Substitutions in a minibinder against a polymerase beta nucleotidyltransferase domain

The starting design is a 79-residue helical minibinder that lays its second helix across a polymerase beta nucleotidyltransferase domain-containing protein from Pseudomonadota. All structures and outcomes here are computed, so they are plausible but untested by experiment.

Target sequence: MHAALETLTLSPEQLEIIRQILHRHVPQYAVWAFGSRTKGTAKPYSDLDLAVITTREPLPLSVHADLTDAFSESDLPWKVDLADWQLLSEAFRTEIAKHYVVLQKADKTNRLPENPRPPKH

Starting binder sequence: PITKKQAKALLEKLKKHVAKDQGSKHLGQVYYYAKEFVSAESTTKKERNVVLKLAKLYENSPNPELREIIRGLIRYIEQ

Backbone model:
Amino acid sequence: MHAALETLTLSPEQLEIIRQILHRHVPQYAVWAFGSRTKGTAKPYSDLDLAVITTREPLPLSVHADLTDAFSESDLPWKVDLADWQLLSEAFRTEIAKHYVVLQKADKTNRLPENPRPPKH
Amino acid sequence: PITKKQAKALLEKLKKHVAKDQGSKHLGQVYYYAKEFVSAESTTKKERNVVLKLAKLYENSPNPELREIIRGLIRYIEQ
């Protein structure tokens, strides 16, 4: 299911553009790439399919719109197609989970510390 | 809040997805963001009526997934 980052059909420069945009706009969420660019079937003009892995609420409209604008204004030569995980059908979630590449892990700053001090006694 | 340019782009995206009349990964996003758009304080009555008019073009779509989403949106706007 989880594929290596090297299987993406895009250049290192393109990957850096994508990662900077994702980190600026949705640093708290995991983001998965799926579709043809993860399977070696992409054509030069194929979309890049991204899922933002929302867990409770979908992205606010303003965040989705700003993220869409950032990709549209970038130097990427193809479209980035954004899907919000909470807004996908179960059938689509199941298909995406069969084969994806992790582009961004969820931001850990909102979680409890991993190494809590053990209690004394 | 979204800008007027972003709102116009969203409406054009909604119109294109609805016109394709397909069960796509975008139909849930169309429904959710249309509801958020028509509910926003900055959205005018005229803009809400544009969304309602567009939705009504597809309320009897032969695609059952699209039909259910569109009828739900119409109910939301009119109630």
């Amino acid at each position: 299911m989880h594929a290596a980052l090297e299987t993406l059909t895009l250049s290192p420069e393109q990957l850096e553009i994508i990662r900077q945009i994702l980190h600026r706009h949705v640093p708290q969420y995991a983001v998965w790439a799926f579709g043809s660019r993860t399977k070696g079937t992409a054509k030069p003009y194929s979309d890049l399919d991204l899922a933002v892995i929302t867990t409770r609420e979908p992205l606010p409209l303003s965040v989705h719109a700003d993220l869409t604008d950032a990709f549209s204004e970038s130097d990427l030569p193809w479209k980035v197609d954004l899907a919000d995980w909470q807004l996908l059908s179960e059938a689509f979630r199941t298909e995406i989970a069969k084969h994806y590449v992790v582009l961004q892990k969820a931001d850990k700053t909102n979680r409890l510390p991993e190494n809590p001090r053990p209690p004394k006694h | 809040p979204i800008t007027k340019k972003q709102a116009k782009a969203l409406l054009e995206k909604l119109k294109k997805h609805v016109a394709k009349d397909q069960g796509s990964k975008h139909l849930g996003q169309v429904y959710y963001y249309a509801k958020e758009f028509v509910s926003a304080e900055s959205t005018t009555k005229k803009e809400r009526n544009v969304v309602l008019k567009l939705a009504k073009l597809y309320e009897n779509s032969p695609n059952p997934e699209l039909r259910e989403i569109i009828r739900g949106l119409i109910r939301y706007i009119e109630q």

Along that helix, binder Tyr33 rests against target Leu61, His64 and Leu87, with binder Tyr32 alongside, while binder Gln29 and Glu36 hydrogen-bond to the target backbone. In the preceding loop, binder Lys25 pairs with target Asp49 and Asp81. Substitutions below are always in the binder.

The first design changes glutamine 6 to histidine, tyrosine 33 to serine and glutamate 36 to methionine. Predicted affinity falls sharply. The original residues hydrogen-bond to target Asp66, Asp69, His64 and the backbone of Leu59 and Leu61, whereas the variant cannot be placed reliably. Losing the aromatic ring is a plausible cause, though not an isolated one.

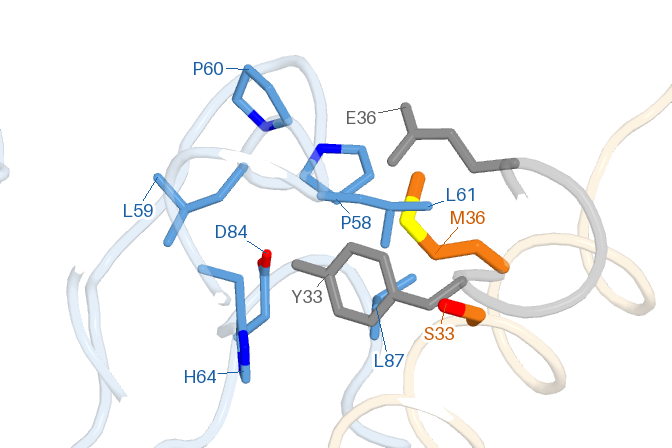
Tyrosine 33 to serine and glutamate 36 to methionine near target Leu61 and His64, with old side chains gray, new ones orange and target residues blue. Dashes in these pictures mark polar contacts in a single prediction; some don't hold up in repeat predictions, and the text doesn't count them.

Again from the start, histidine 26 goes to tyrosine and serine 39 to alanine. Predicted affinity rises sharply, making this the current lead. Position 26 trades a hydrogen bond to target Asp81 for packing against target Leu88 and Phe92, while position 39 stays off the interface. Binder Lys25 loses its salt bridges, but Lys13 and Lys16 on the first helix gain polar contacts, so the benefit may be distributed.

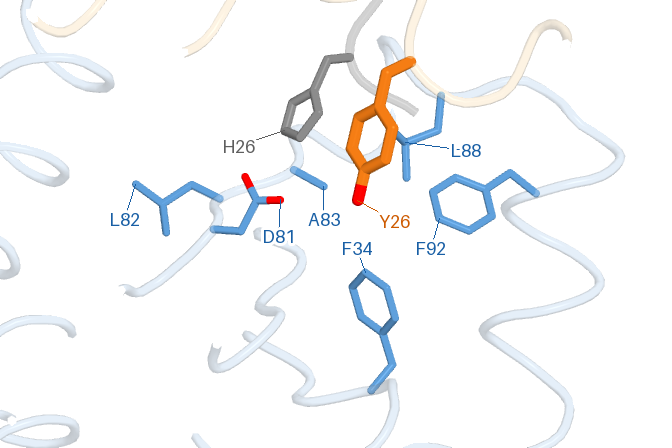
Histidine 26 to tyrosine near target Asp81, Leu88 and Phe92.

Changing lysine 35 to valine is predicted to boost binding, and it joins the current lead. Neither side chain holds a target contact, so the effect is probably indirect. The binder shifts, releasing contacts near its amino terminus, gaining a hydrogen bond to target Ser89 and restoring its Lys25 bridge to target Asp49.

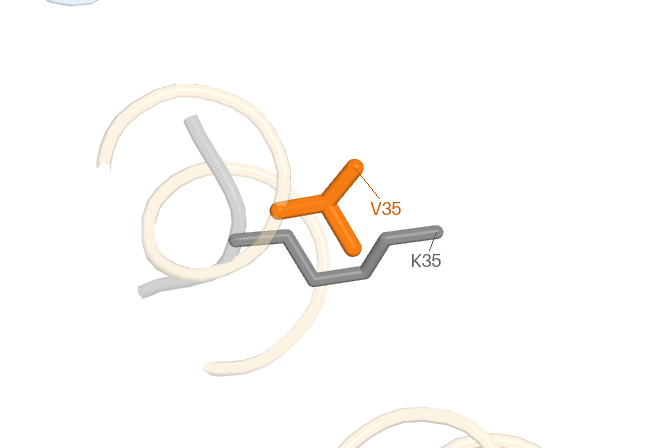
Lysine 35 to valine, with no target residue close enough to draw.

Next come lysine 25 to arginine, glycine 28 to serine and glutamine 29 to lysine. Computed binding holds level, so the current lead stays. The arginine adds a bridge to target Asp81 and the serine bonds to the backbone of target Leu87. Losses may offset this: position 29 releases target Asp84, and binder Tyr33 gives up its bond to target His64.

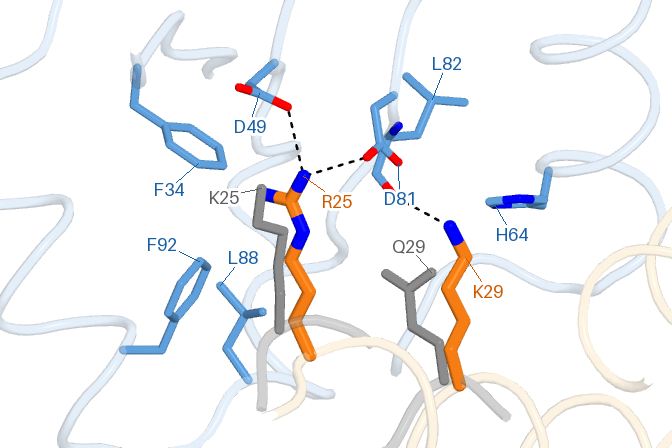
Glutamine 29 to lysine and lysine 25 to arginine near target Asp49, His64 and Asp81.

With glutamine 29 to methionine, tyrosine 33 to tryptophan and glutamate 36 to alanine, predicted affinity decreases. The methionine and tryptophan still make nonpolar contacts, but the hydrogen bonds to the target backbone at Leu59, Leu61, Leu82 and Asp84 disappear. Packing alone seems a poor replacement for them.

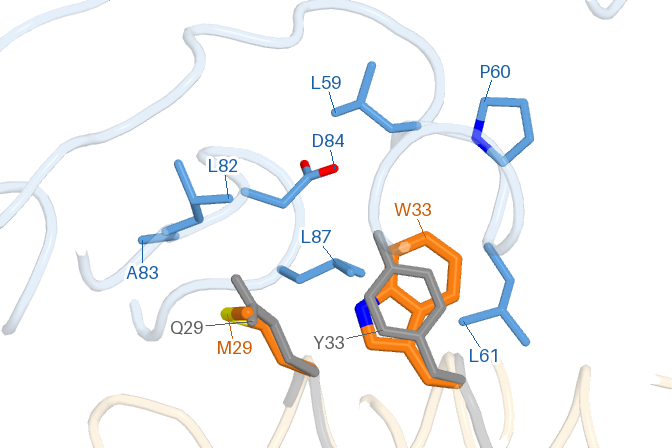
Tyrosine 33 to tryptophan and glutamine 29 to methionine near target Leu59, Leu82 and Leu87.

Changing glutamine 6 to glutamate, alanine 9 to glutamate and serine 61 to asparagine leaves predicted affinity about the same. None of these positions engages the target steadily, before or after.

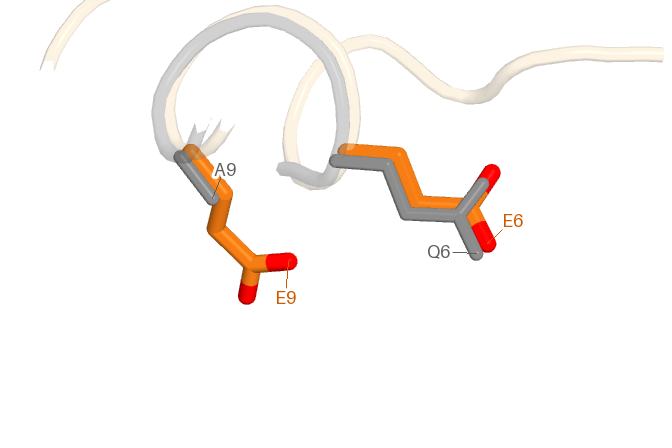
Glutamine 6 and alanine 9 to glutamate, with no target residue in drawing range.

Tyrosine 33 to phenylalanine, made alone, leaves computed binding essentially unchanged. The ring still sits against target Leu61, His64 and Leu87, although the hydrogen bonds to target Leu59 and His64 are gone. The hydroxyl therefore looks dispensable.

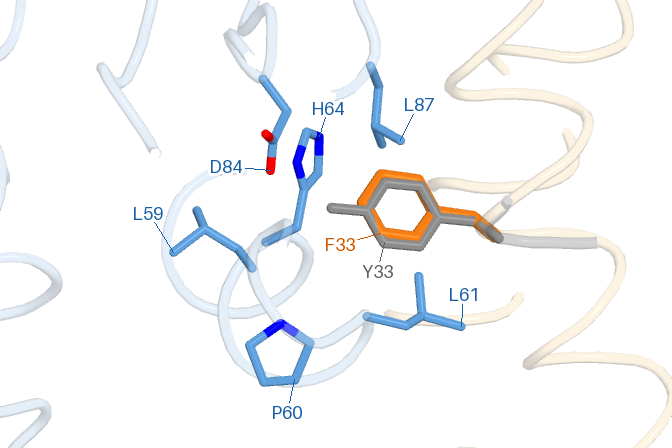
Tyrosine 33 to phenylalanine among target Leu61, His64 and Leu87.

Another design takes glutamine 22 to proline, tyrosine 33 to tryptophan and glutamate 47 to aspartate. Computed binding goes down steeply. The proline preserves the backbone bond to target Ser89, the tryptophan packs without hydrogen bonding, and the shorter aspartate loses target Ser62. Binder Val50 also leaves target His64, yet these modest changes hardly explain so large a drop.

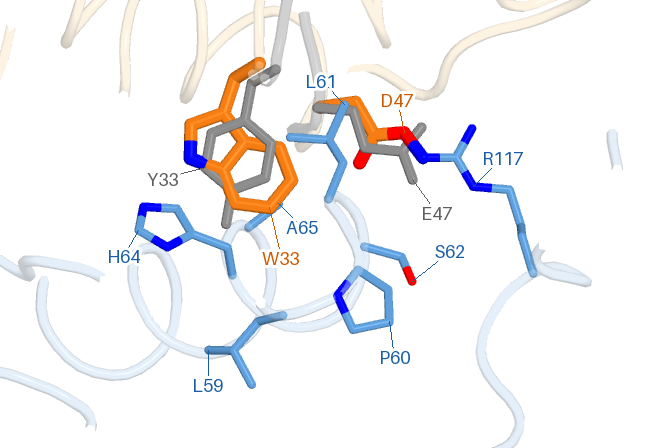
Tyrosine 33 to tryptophan and glutamate 47 to aspartate near target Leu61, Ser62 and His64.

When tyrosine 32 goes to tryptophan, tyrosine 33 to methionine and glutamate 36 to tyrosine, predicted affinity falls. The tryptophan adds contact with target Pro60, but the methionine misses target Leu87 and makes no hydrogen bonds, and position 36 lets go of target Leu61. These losses, with that of the binder's Lys25 salt bridge, probably outweigh the added packing.

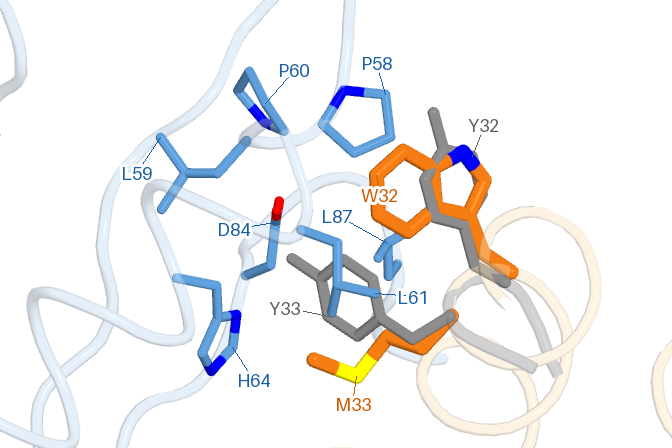
Tyrosine 33 to methionine and tyrosine 32 to tryptophan near target Pro58, Pro60 and Leu87.

Pairing tyrosine 33 to leucine with lysine 46 to tryptophan is predicted to diminish binding greatly. Of the tyrosine's partners, leucine keeps only target His64, and position 46 forfeits its salt bridges to target Asp66 and Asp69. The binder shifts, perhaps because two anchors loosen together.

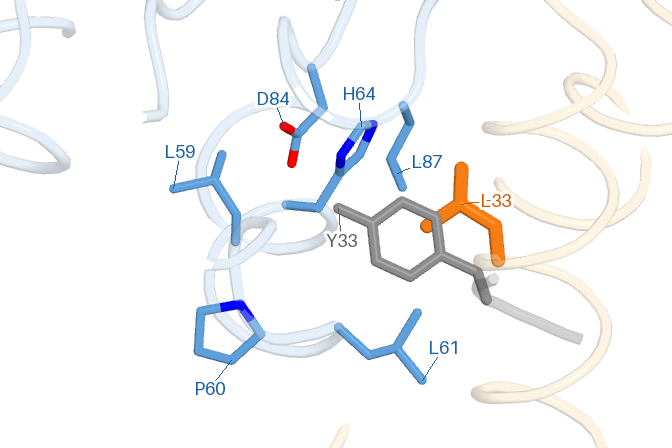
Tyrosine 33 to leucine near target Leu61, His64 and Leu87.

With tyrosine 26 to histidine and tyrosine 33 to tryptophan, predicted affinity scarcely moves. Position 26 exchanges packing against target Ala83 for a hydrogen bond to target Asp81, which binder Lys25 now also reaches. The tryptophan keeps the backbone bond to target Leu59, but binder Gln29 and Val50 lose contacts, so gains and losses may cancel.

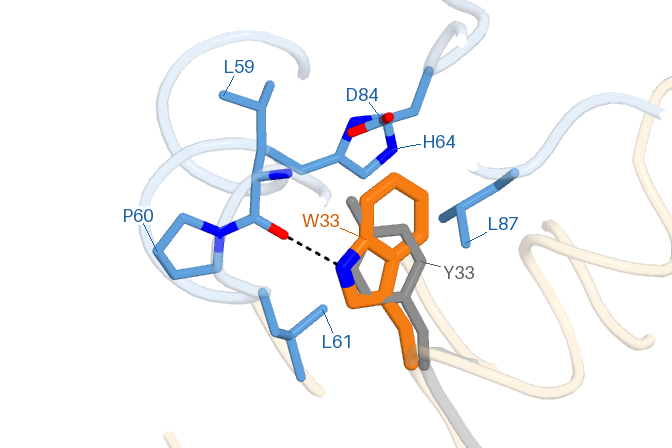
Tyrosine 33 to tryptophan near target Leu59, His64 and Asp84.

Lysine 15 to arginine together with tyrosine 33 to phenylalanine leaves computed binding level. Position 15 stays off the interface, and phenylalanine again preserves the ring's packing without its hydrogen bonds.

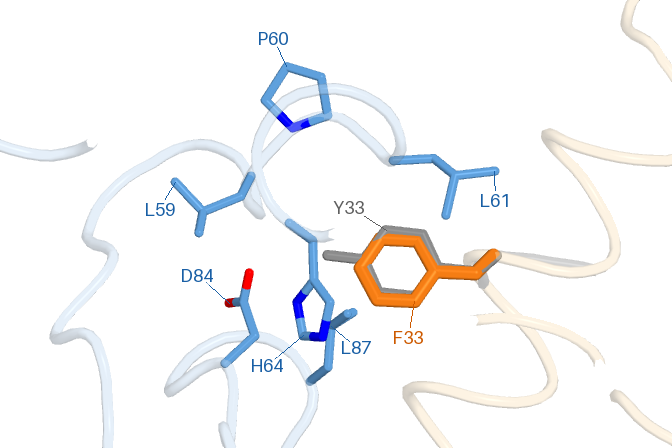
Tyrosine 33 to phenylalanine beside target Leu59, Leu61 and His64.

The next design changes aspartate 21 to asparagine, tyrosine 26 to histidine and phenylalanine 37 to tyrosine. Predicted affinity increases, and this becomes the current lead. Binder His26 and Lys25 both engage target Asp81, while position 21 loses a glancing contact with target Ser89 and position 37 now grazes target Leu61. Better pairing with that aspartate may help, but histidine cannot take sole credit, particularly since its earlier removal also accompanied a gain.

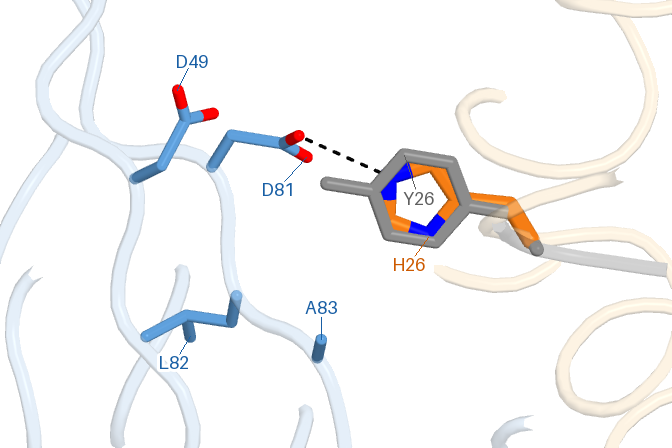
Tyrosine 26 to histidine near target Asp49, Asp81 and Ala83.

On this background, lysine 25 goes to serine, glutamine 29 to valine and glutamate 36 to leucine. Predicted affinity falls steeply, and no reliable placement emerges. Serine cannot form the bridges to target Asp49 and Asp81, and the two nonpolar side chains cannot hydrogen-bond to the target backbone, which together probably explains the loss.

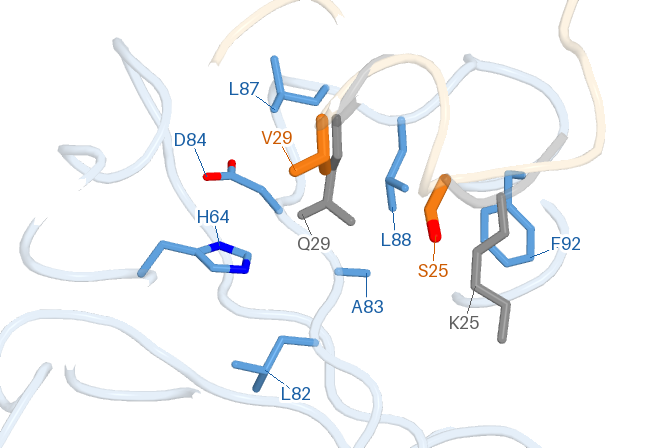
Glutamine 29 to valine and lysine 25 to serine near target Leu82, Asp84 and Phe92.

After glutamine 22 to phenylalanine and tyrosine 33 to tryptophan, computed binding goes down. Position 22 loses its backbone bond to target Ser89 and only brushes target Ala91. The tryptophan stays packed, but binder Gln29 loses its bond to target Leu82, suggesting that the larger ring may disturb its neighbor.

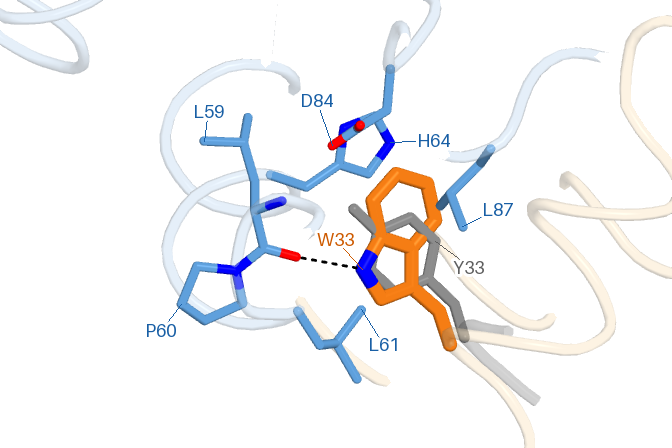
Tyrosine 33 to tryptophan among target Leu61, Asp84 and Leu87.

Changing lysine 25 to glutamate and glutamate 47 to isoleucine is predicted to diminish binding. Position 25 still touches target Phe92 but loses its bridges to target Asp49 and Asp81, which presumably repel the new negative charge. Binder His26 also leaves target Asp81, and the isoleucine gives up contact with target Ala65.

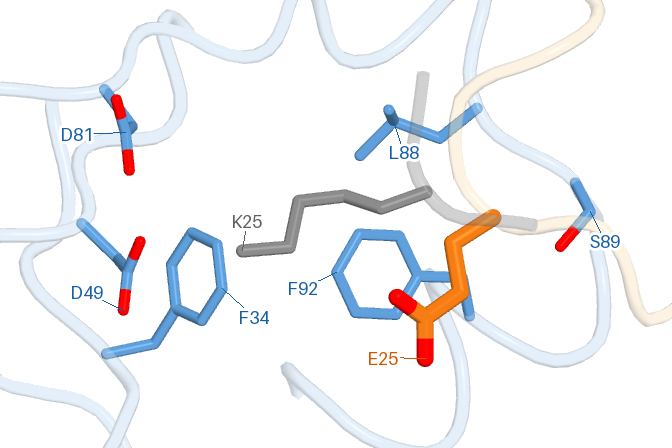
Lysine 25 to glutamate near target Asp49, Asp81 and Phe92.

Serine 42 to glutamate has no appreciable effect on predicted affinity. Neither residue in this loop holds a target contact, and binder Glu47 slips off target Ala65 at no evident cost.

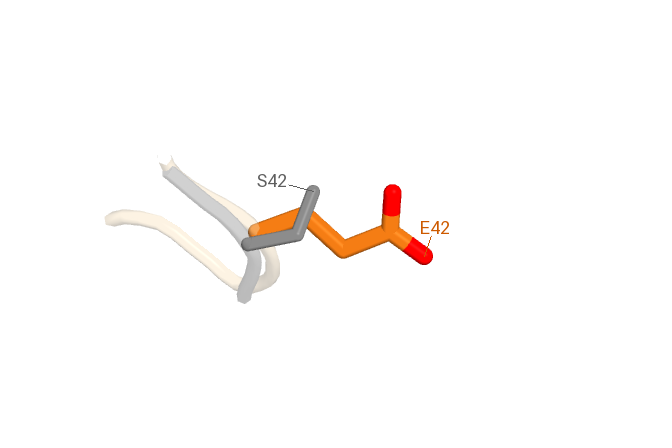
Serine 42 to glutamate, with no target residue near enough to show.

With glycine 28 to leucine and lysine 46 to serine, predicted affinity decreases. The leucine turns a marginal contact with target Leu87 into packing, but the serine offers only a hydrogen bond to target Asp69, where lysine bridged both target Asp66 and Asp69. The missing charge is a likely cause, though binder His26 and Gln29 also lose some packing.

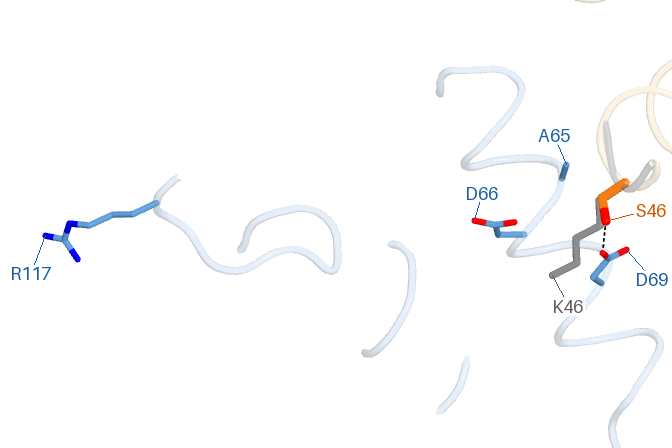
Lysine 46 to serine near target Asp66 and Asp69.

The best design overall carries aspartate 21 to asparagine, lysine 35 to valine, phenylalanine 37 to tyrosine and serine 39 to alanine, with histidine restored at position 26. Its interface is confidently modelled, and its predicted affinity is far above that of the start.

Final binder sequence: PITKKQAKALLEKLKKHVAKNQGSKHLGQVYYYAVEYVAAESTTKKERNVVLKLAKLYENSPNPELREIIRGLIRYIEQ

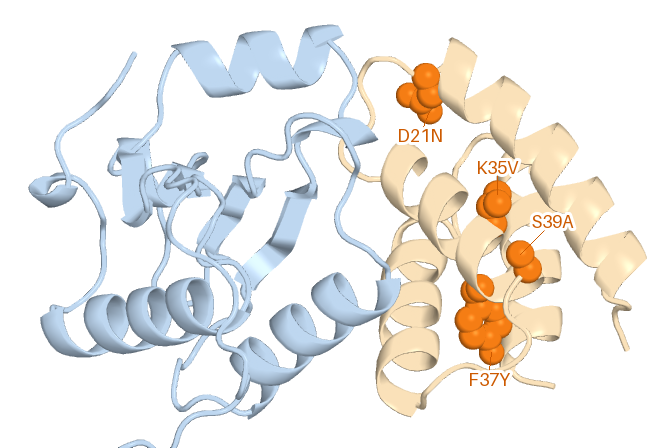
The final complex, with the target pale blue, the binder pale orange and side chains that differ from the start as orange spheres.

The predictions favor a binder with tyrosine or phenylalanine at position 33, against target Leu61, His64 and Leu87, surrounded by packing from binder Tyr32, Glu47, Val50 and Val51. They favor polar side chains at positions 29 and 36, here glutamine and glutamate, that hydrogen-bond to the target backbone. Positive charge is preferred at position 25, facing target Asp49 and Asp81, and at position 46, facing target Asp66 and Asp69. Position 26 accommodates histidine or tyrosine, and valine at 35 appears to help indirectly.

What to avoid is less certain, because the evidence comes from combined substitutions. The predictions lean against nonaromatic residues at 33, nonpolar ones at 29 and 36, and loss of either positive charge, and no design with tryptophan at 33 improves computed binding.